# A two-helix minibinder on a phage tail protein: design notebook

The surface covered here is mixed in character. One target helix offers arginines, a histidine and a tyrosine, with an acidic residue among them. Another contributes a glutamate and a phenylalanine, and nearby loops and strands add a lysine, small polar residues and a few greasy side chains. A binder therefore has to satisfy positive charge and cover nonpolar surface at the same time.

The target is a phage tail protein, possibly one domain of it. The binder is an 80-residue minibinder. Both the structures and the outcomes below are computed, read from modelled complexes and the scores of their interfaces, and nothing here has been measured.

Target sequence: MAVTFTNNWKNILDKLESVLEGEFKGALPVYKGSEIPKGVSQAIRLFPLGSIIKEHQDILSETREYSIGVEFVFKEINLTETALDHILRYVSRIQLLIRKNSTMTLADSTNAWNGRIETEEFSTDEESGANTTSWEFKCSHAYIVT

Starting binder sequence: HSEREEMREILEELLDELTDIQNALEKAEFKFLKLQSRYQKEGSPNAEKVERIIKVLLRASDAVQAIIDAVDEALEIVEQ

Computed backbone of the complex, before any changes:
């Protein structure tokens, strides 16, 4: 007997990627779980952080809260006042985009809801010269085994 | 409801076009930021000219954002 299931992690990550790509259209490439390619000096990285079960409806259904890491990486550029202004505009656009897409319709026509940013951190790696803005994105989704 | 959909479609198309312009400006800003970094490392006096160009592009980006904000206000009216 084959187990039939929906890959909810893939559907959620793909939709978040598509929301970001739809806005930036290649101006800011998005990479899921992979290292940023050599020669790319600004990009978004997405990676899973985990999930927790928030509610059981029955043995075959539950609500899960998913946590996804979102990173804006800006590197190999001198951090001047104008570079900072440029970075912060992207940071603001990413934040606003996520807030305006708090409900995401997934490839299987179900919704992830209550999408939001929980944390925002800026860091600088002096060795690599990378400036990173990191967010913890969270959303909810109903998982049903059928 | 179809009338609201018609109005929404027009404004969303306009926002999509404005976002393309915004992305083009920010890509140019990024390219000039890379050029500035190289010129600064090389000691080129053109680093200062590039900074002036970036400042002009940042002002252009601010103007496009203001246009986007105004169109978004029109979308809010449609949704009332």
């Amino acid at each position: 007997m084959a187990v039939t299931f929906t890959n909810n992690w893939k559907n959620i990550l793909d939709k978040l990627e598509s929301v970001l790509e739809g806005e930036f259209k290649g101006a800011l490439p998005v990479y899921k779980g992979s290292e940023i390619p050599k020669g790319v000096s600004q990009a978004i990285r997405l990676f899973p952080l985990g999930s927790i079960i928030k509610e059981h409806q029955d043995i075959l259904s539950e609500t899960r809260e998913y946590s996804i890491g979102v990173e804006f990486v800006f590197k190999e550029i001198n951090l001047t006042e104008t570079a900072l202004d440029h970075i912060l505009r992207y940071v603001s656009r990413i934040q606003l985009l996520i807030r305006k897409n708090s409900t995401m319709t997934l490839a299987d026509s179900t919704n992830a809801w209550n999408g939001r940013i929980e944390t925002e951190e800026f860091s600088t790696d002096e060795e690599s010269g990378a400036n990173t803005t990191s967010w913890e994105f969270k959303c909810s989704h109903a998982y049903i085994v059928t | 409801h179809s009338e609201r959909e018609e109005m929404r479609e027009i404004l969303e198309e306009l926002l999509d076009e404005l976002t393309d312009i915004q992305n083009a400006l920010e890509k140019a800003e990024f390219k000039f930021l890379k050029l500035q970094s190289r010129y600064q490392k090389e000691g080129s006096p053109n680093a200062e000219k590039v900074e002036r160009i970036i400042k002009v592009l940042l002002r252009a980006s601010d103007a496009v954002q203001a246009i986007i904000d105004a169109v978004d206000e029109a979308l809010e009216i449609v949704e009332q």

In the starting model, the binder's first helix does most of the work. Its Asp16 and Asp20 form salt bridges with target Lys25, and its Asn23 hydrogen-bonds to the backbone of target Glu23 and Phe24. Further along, binder Glu26 pairs with target Arg93, Glu29 hydrogen-bonds to His86, and Phe30 and Leu33 cover nonpolar surface. The second helix adds Leu58 against target Thr82 and Asp85, Asp62 paired with Arg89, and Asp72 paired with Lys100.

Each step starts from the incumbent, the best design so far.

## Step 1. Asp16, Asn23 and Glu51

Three replacements are made together: aspartate 16 to serine, asparagine 23 to leucine, and glutamate 51 to valine. Asp16 holds its salt bridge with target Lys25. Asn23 bonds to the backbone of Glu23 and Phe24 and to Arg93, and also rests on Phe24 and Ala27. Glu51 makes only slight contact with Thr82.

The variant scores far below the incumbent, which stays. The model finds no trustworthy placement, so there are no new contacts to read. Leucine cannot form the side-chain hydrogen bonds of asparagine, which may contribute, but the three changes cannot be separated.

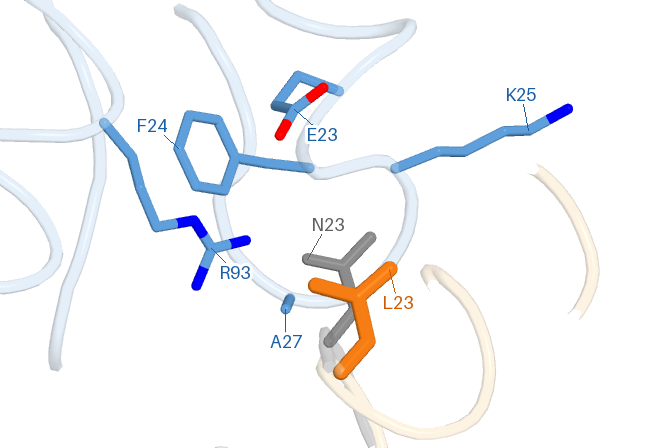
Asparagine 23 to leucine, with the old side chain in gray, the new one in orange and target residues Glu23, Phe24, Lys25, Ala27 and Arg93 in blue. In every panel, a dashed line is a polar contact in that particular model; the text counts only contacts that most of the models share.

## Step 2. Aspartate 16 to leucine

This replacement acts alone on the starting design. It removes the acidic partner of target Lys25 and puts a greasy side chain in its place.

It is predicted to be harmless, scoring level with the incumbent, and is not carried forward. Leu16 has no lasting contact with the target. The lost salt bridge probably contributes little by itself, and Asp20 still offers a negative charge to the same lysine.

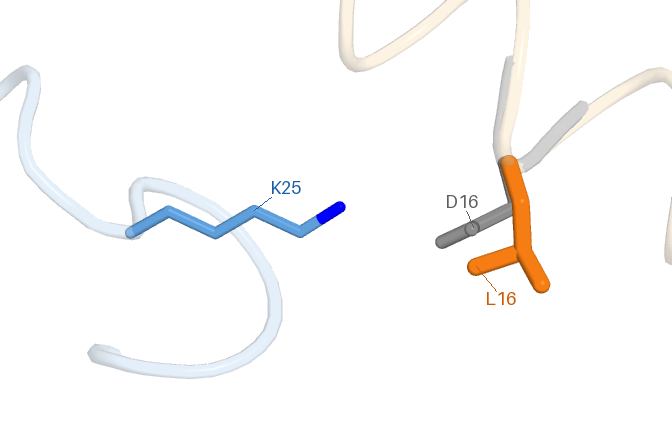
Aspartate 16 to leucine, beside target Lys25.

## Step 3. Leucine 33 to phenylalanine

Leu33 sits in the first helix, against target Ala83 and His86. Phenylalanine keeps the position nonpolar but makes it larger and aromatic.

In silico the variant underperforms the incumbent by a wide margin, and the starting design remains in place. The binder is not placed with any confidence, so the contacts cannot say why. Extra bulk is one possible cause.

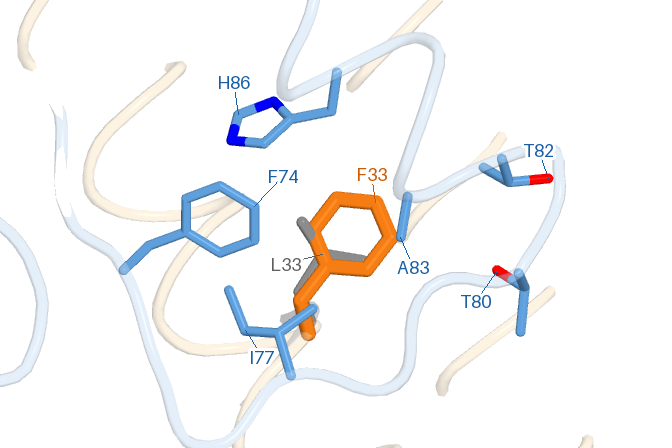
Leucine 33 to phenylalanine, with target residues Phe74, Ile77, Thr80, Thr82, Ala83 and His86.

## Step 4. Glutamate 26 to methionine

Glu26 lies against target Arg89, Tyr90 and Arg93, and forms a salt bridge with Arg93. Methionine gives up the charge but keeps a long, flexible side chain.

The replacement is predicted to be helpful. It scores above the starting design and becomes the incumbent, so Met26 is carried forward. Met26 covers Arg89, Tyr90 and Arg93 and reaches His86 as well. Elsewhere, binder Phe30 shifts from Phe74 to His86, while Lys34 gains a hydrogen bond to Ser41 and a salt bridge with Glu76. Nonpolar cover over this patch seems to be worth more than the single charge pair.

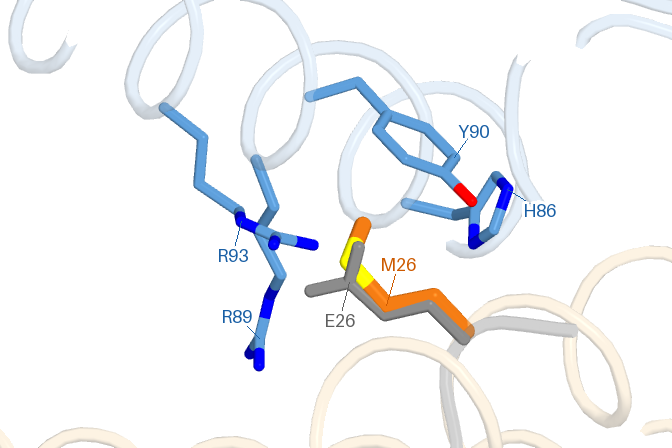
Glutamate 26 to methionine, with target residues His86, Arg89, Tyr90 and Arg93.

## Step 5. Aspartate 20 to serine

Asp20 forms a salt bridge with target Lys25. Serine is shorter and uncharged.

The result is neutral: the variant scores about the same as the incumbent, which is kept with Asp20 intact. Ser20 has only marginal contact with Lys25. As at position 16, losing one charge pair with this lysine appears to cost little.

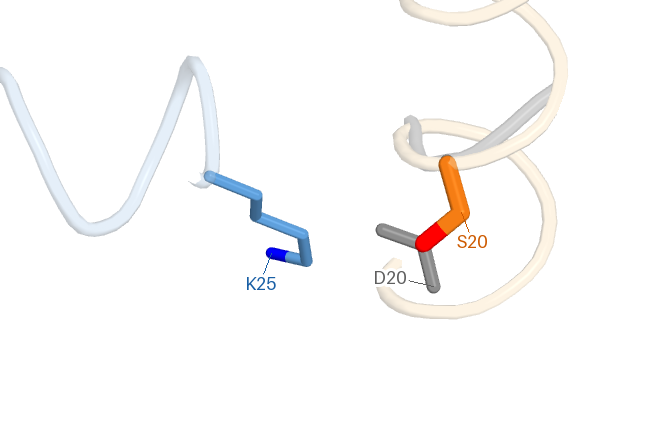
Aspartate 20 to serine, beside target Lys25.

## Step 6. Leucine 33 to phenylalanine, with Met26 present

The replacement from step 3 is repeated on the new incumbent. Leu33 again touches target Ala83 and His86.

The variant scores below the incumbent, which does not change. This time the pose can be read. Phe33 touches more of the target than leucine did, meeting Ile77, Thr82, Ala83 and His86, and binder Glu29 gains a hydrogen bond to Tyr90. Met26, however, leaves His86, Arg89 and Arg93 for Phe24 and Ala27. The larger ring may win its own contacts at the expense of its neighbor's.

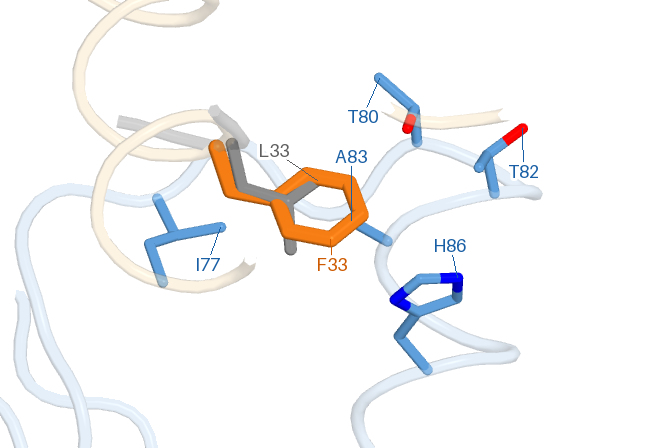
Leucine 33 to phenylalanine in the design carrying Met26, with target residues Ile77, Thr80, Thr82, Ala83 and His86.

## Step 7. Phe30, Leu33 and Asp62

The replacements are phenylalanine 30 to asparagine, leucine 33 to glutamine, and aspartate 62 to glutamate. Phe30 covers target Ser41, Gln42, Ile77 and His86. Leu33 touches Ala83 and His86, and Asp62 pairs with Arg89.

Together they are predicted to be strongly harmful, and the incumbent stays. Asn30 bonds to Ser41 and touches Gln42 and Phe74. Gln33 bonds to the backbone of Thr82 but keeps only Ala83 from leucine's contacts. Glu62 hardly meets Arg89, and Lys34 loses its links to Ser41 and Glu76. Exchanging two nonpolar side chains for polar ones probably costs greasy contact, though the share of each change is unknown.

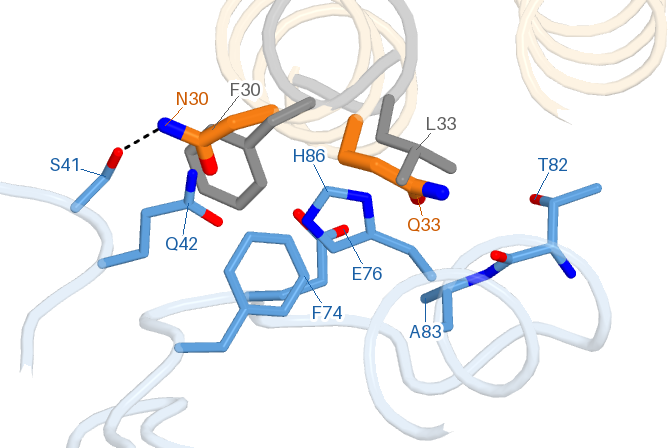
Phenylalanine 30 to asparagine and leucine 33 to glutamine, with target residues Ser41, Gln42, Phe74, Glu76, Thr82, Ala83 and His86.

## Step 8. Leu33, Leu58 and Asp62

Here leucine 33 becomes lysine, leucine 58 becomes phenylalanine, and aspartate 62 becomes glutamine. Leu33 touches target Ala83 and His86. On the second helix, Leu58 lies against Thr82, Asp85, His86 and Arg89, with its backbone hydrogen-bonded to Arg89, and Asp62 forms a salt bridge with Arg89.

The combination falls far short of the incumbent in the scores and is dropped. No reliable pose emerges. Lysine brings positive charge to a surface already rich in it, which may hurt, but the step cannot assign blame.

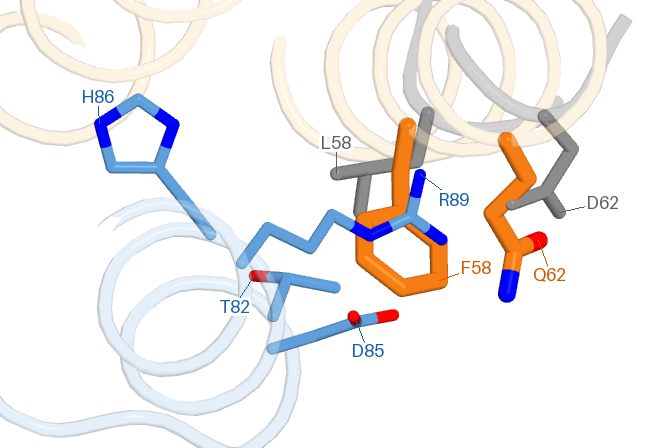
Leucine 58 to phenylalanine and aspartate 62 to glutamine, with the variant laid onto the earlier design's pose and target residues Thr82, Asp85, His86 and Arg89 drawn.

## Step 9. Glutamate 29 to methionine

Glu29 hydrogen-bonds to target His86. Methionine is similar in length but has no charge.

The variant underperforms the incumbent in silico, so Glu29 is retained. Met29 has little contact with His86. Binder Gln22 also loses Arg93, and Met26 loses Arg89. The likely reason is that methionine cannot replace the polar, acidic partner that glutamate gives His86.

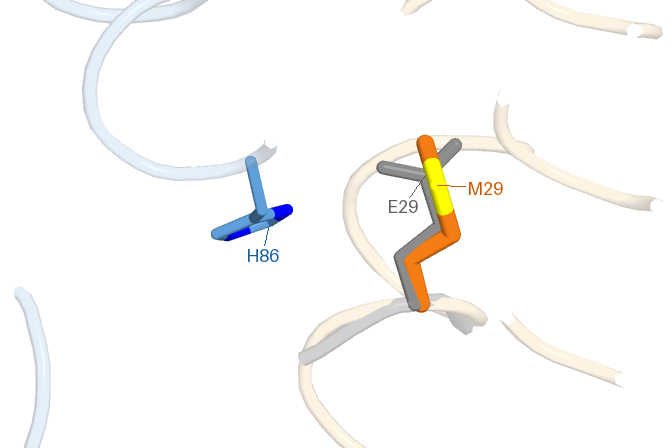
Glutamate 29 to methionine, beside target His86.

## Step 10. Phenylalanine 30 to glycine

Phe30 covers target Ser41, Gln42, Ile77 and His86. Glycine removes the side chain altogether.

The variant scores above the incumbent and replaces it, so Gly30 joins Met26. Gly30 itself has only faint contact with Gln42, Phe74 and His86. Binder Leu33 and Lys34 now reach Phe74, whereas Gln22 loses Arg93 and Lys27 loses Ala27. These contacts do not clearly explain the gain. Perhaps the large ring was a poor fit.

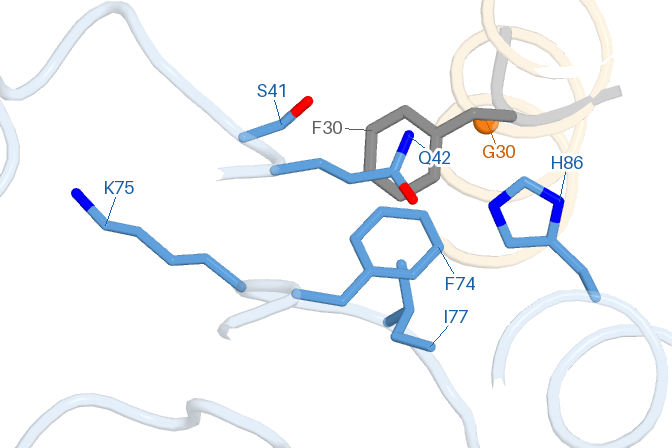
Phenylalanine 30 to glycine, with target residues Ser41, Gln42, Phe74, Lys75, Ile77 and His86.

## Step 11. Met26, Leu33 and Ser37

Methionine 26 becomes aspartate, leucine 33 becomes phenylalanine, and serine 37 becomes aspartate. Met26 covers target His86, Arg89, Tyr90 and Arg93. Leu33 touches Phe74, Ala83 and His86. Ser37 rests on Ile77 and Asn78 and bonds to the backbone of Asn78.

This set lands far below the incumbent, which is unchanged. The model offers no dependable interface to inspect. Aspartate is too short to give the cover of methionine, a plausible but unisolated cause.

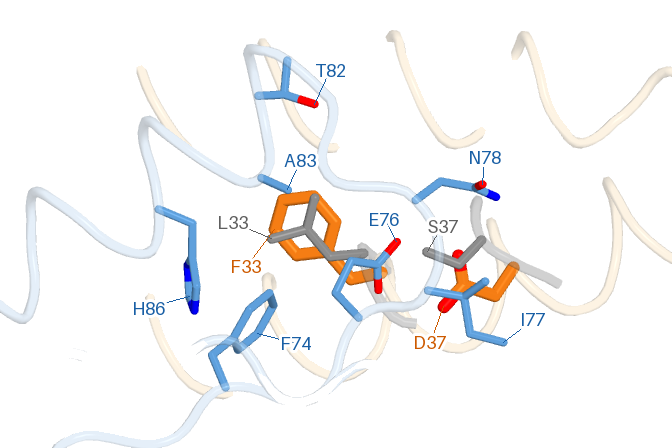
Leucine 33 to phenylalanine and serine 37 to aspartate, with target residues Phe74, Glu76, Ile77, Asn78, Thr82, Ala83 and His86.

## Step 12. Asn23, Leu33 and Leu58

The replacements are asparagine 23 to methionine, leucine 33 to phenylalanine, and leucine 58 to isoleucine. Asn23 keeps its bonds to the backbone of target Glu23 and Phe24 and to Arg93. Leu33 touches Phe74, Ala83 and His86, and Leu58 lies against Thr82, Asp85 and Arg89.

A large predicted loss follows, and none of the three is kept. Again the complex has no settled pose. Methionine lacks asparagine's hydrogen-bonding ability, which may matter, but the other two changes are just as much in play.

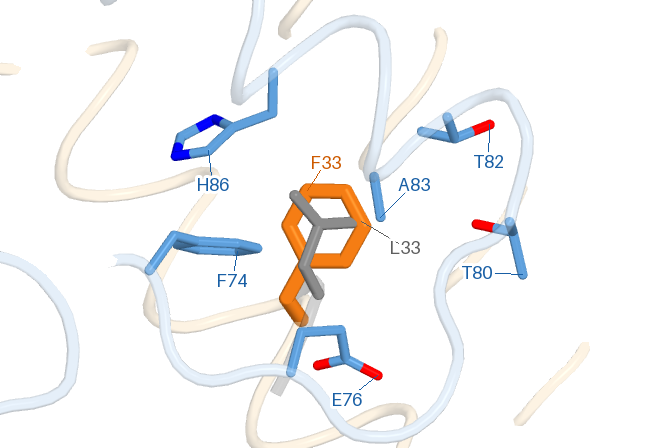
Leucine 33 to phenylalanine, with target residues Phe74, Glu76, Thr80, Thr82, Ala83 and His86.

## Step 13. Gly30, Leu58 and Asp62

Glycine 30 becomes leucine, leucine 58 becomes methionine, and aspartate 62 becomes tyrosine. Gly30 barely meets the target. Leu58 touches Thr82, Asp85 and Arg89, with a backbone hydrogen bond to Arg89, and Asp62 has its salt bridge with Arg89.

The trio outperforms the incumbent in silico. Leu30, Met58 and Tyr62 are all carried forward alongside Met26. Leu30 covers Gln42 and Ile77, and Met58 keeps Thr82 and Asp85. Tyr62 hydrogen-bonds to Asp85 and lies against Asp85 and Arg89. Binder Glu29 gains a salt bridge with Arg89, Ser61 gains a hydrogen bond to it, and Lys27 regains Ala27, while Leu33 and Lys34 lose Phe74. Tyrosine may suit this spot because it combines an aromatic surface with a polar group, but the credit belongs to the three together.

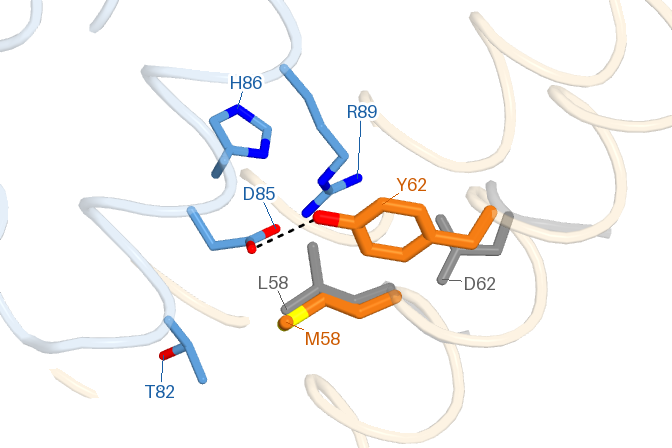
Leucine 58 to methionine and aspartate 62 to tyrosine, with target residues Thr82, Asp85, His86 and Arg89.

## Step 14. Thr19, Leu33 and Asp72

Threonine 19 becomes alanine, leucine 33 becomes serine, and aspartate 72 becomes tyrosine. Thr19 rests on target Glu23, Leu33 covers Ile77, Ala83 and His86, and Asp72 pairs with Lys100.

The predicted effect is heavily unfavorable, and the incumbent holds. Ala19 has slight contact with Glu23 and Arg93, while Tyr72 still lies against Lys100. Ser33 loses all of leucine's contacts, with only a faint touch on Glu76. A small polar side chain probably leaves that nonpolar surface uncovered, though the other changes may also contribute.

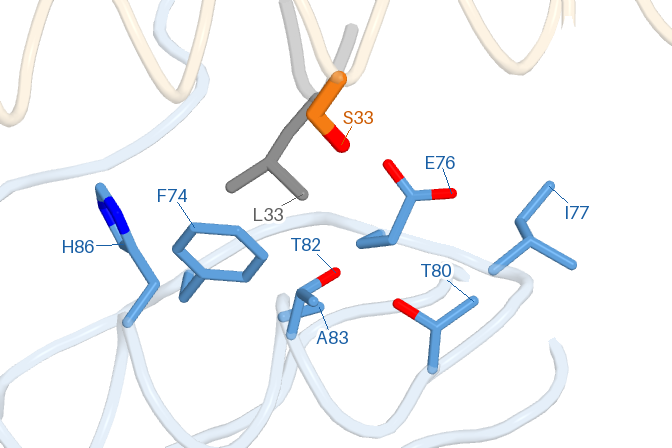
Leucine 33 to serine, with target residues Phe74, Glu76, Ile77, Thr80, Thr82, Ala83 and His86.

## Step 15. Glu29, Lys55 and Asp72

Glutamate 29 becomes leucine, lysine 55 becomes proline, and aspartate 72 becomes glutamate. Glu29 now bonds to target His86 and pairs with Arg89. Lys55 rests on Thr82, and Asp72 pairs with Lys100.

The variant scores far below the incumbent and is set aside. With no confident placement, its contacts are unknown. Proline is a well-known disruptor of helices and Lys55 lies in one, so it is a suspect. Losing the charge of Glu29 is another.

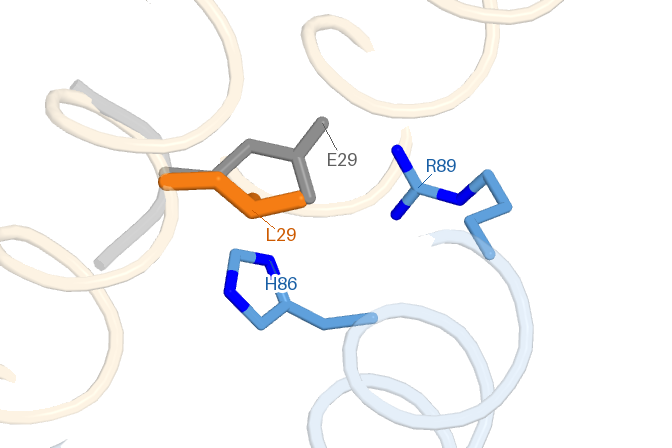
Glutamate 29 to leucine, with the variant laid onto the earlier design's pose and target residues His86 and Arg89 drawn.

## Step 16. Leu30, Gln36 and Gln40

Leucine 30 becomes threonine, glutamine 36 becomes leucine, and glutamine 40 becomes phenylalanine. Leu30 covers target Gln42 and Ile77. Gln36 only grazes Thr80 and Thr82, and Gln40 hydrogen-bonds to Asn78.

Predicted to be harmful, the set is not adopted. Thr30 bonds to Gln42 and His86 and touches Phe74, yet Ile77 is lost. Leu36 finds no stable partner, and Phe40 barely meets Asn78. Phenylalanine cannot replace glutamine's side-chain hydrogen bond, which may be part of the cost.

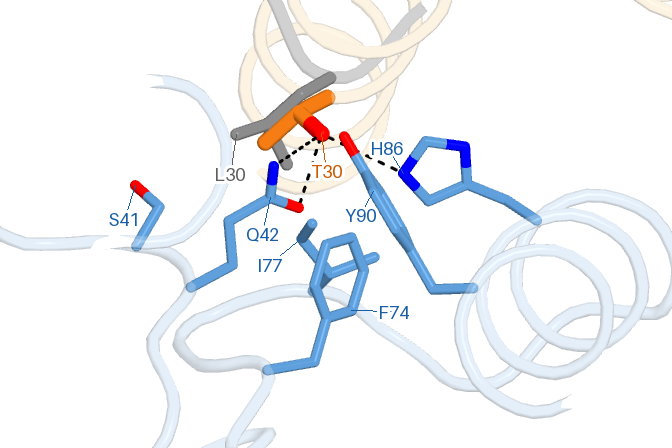
Leucine 30 to threonine, with target residues Ser41, Gln42, Phe74, Ile77, His86 and Tyr90.

## Step 17. Leucine 33 to arginine

Leu33 covers target Ile77, Ala83 and His86. Arginine is long and positively charged.

On its own, the replacement scores below the incumbent, and Leu33 stays. Arg33 gains a salt bridge with Glu76 and hydrogen bonds to Thr80 and Thr82, but keeps only Ala83 from the earlier contacts. Met26 also loses Arg93, and Ser37 loses its bond to the backbone of Asn78. The new polar contacts apparently do not repay the lost nonpolar cover.

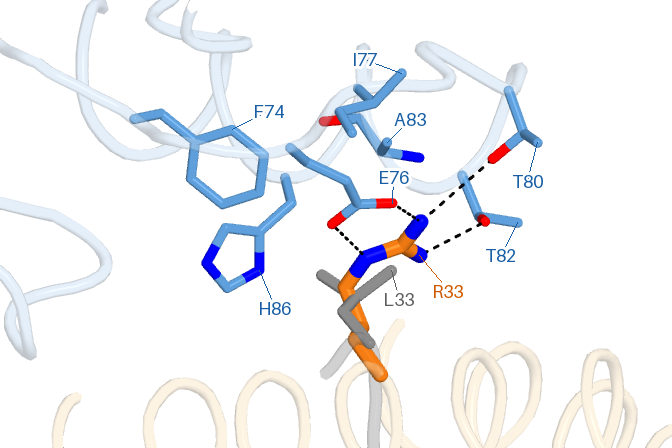
Leucine 33 to arginine, with target residues Phe74, Glu76, Ile77, Thr80, Thr82, Ala83 and His86.

## Step 18. Glutamate 29 to methionine, with Tyr62 present

The replacement from step 9 is tried again on the current incumbent. Glu29 now hydrogen-bonds to target His86, lies against it, and forms a salt bridge with Arg89.

The variant underperforms by a large margin, and Glu29 remains. No trustworthy pose is found. Methionine cannot supply the negative charge that pairs with Arg89, which may help explain the deeper loss.

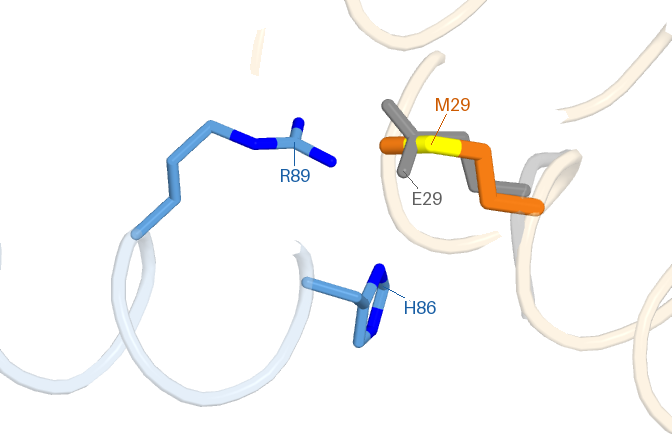
Glutamate 29 to methionine, with the variant laid onto the earlier design's pose and target residues His86 and Arg89 drawn.

## The overall best design

The incumbent from step 13 is the overall best. It differs from the start by glutamate 26 to methionine, phenylalanine 30 to leucine, leucine 58 to methionine, and aspartate 62 to tyrosine. It scores far above the starting design, with a confidently modelled interface. Whether it binds in reality is unknown.

Final binder sequence: HSEREEMREILEELLDELTDIQNALMKAELKFLKLQSRYQKEGSPNAEKVERIIKVLMRASYAVQAIIDAVDEALEIVEQ

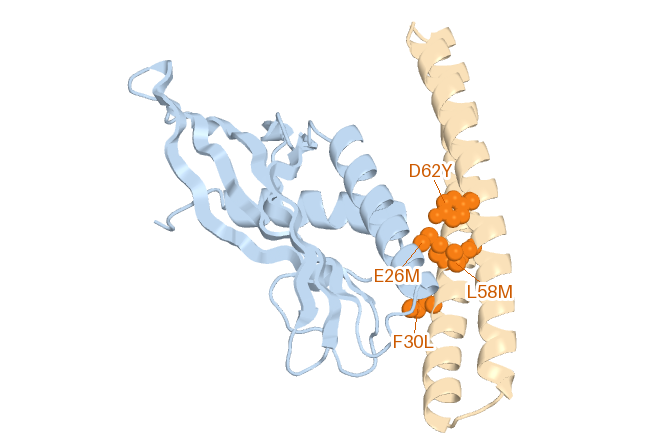
The whole final complex, with the target in pale blue, the binder in pale orange, and side chains that differ from the start shown as orange spheres.

## What this target wants from a binder

The predictions favor a first helix that alternates greasy cover with well-placed polar groups. Position 33 gives the most consistent lesson: keep leucine. Phenylalanine and arginine each score lower when tested alone, and glutamine, lysine and serine appear only in losing combinations. The surface around target Ile77, Ala83 and His86 seems to want a nonpolar side chain of moderate size.

At position 26, a long, uncharged methionine over His86, Arg89, Tyr90 and Arg93 is favored over glutamate. Three positions further on the preference reverses: position 29 wants glutamate, facing His86 and Arg89, and methionine scores lower there both times. Greasy replacements are therefore not a general remedy on this surface.

Position 30 is less settled. Glycine outperforms phenylalanine by itself, and leucine arrives in a winning group, so a large ring looks unnecessary. On the second helix, Met58 and Tyr62 are favored as part of that same group, facing Thr82, Asp85 and Arg89, but their separate worth is untested.

Asn23 is best left alone, as its hydrogen bonds persist in the best design and both greasy substitutes occur only in failing combinations. The salt bridges to Lys25 look individually dispensable, since changing Asp16 or Asp20 alone makes little difference. Finally, the predictions advise caution with proline in the second helix and with polar or oversized side chains at position 33.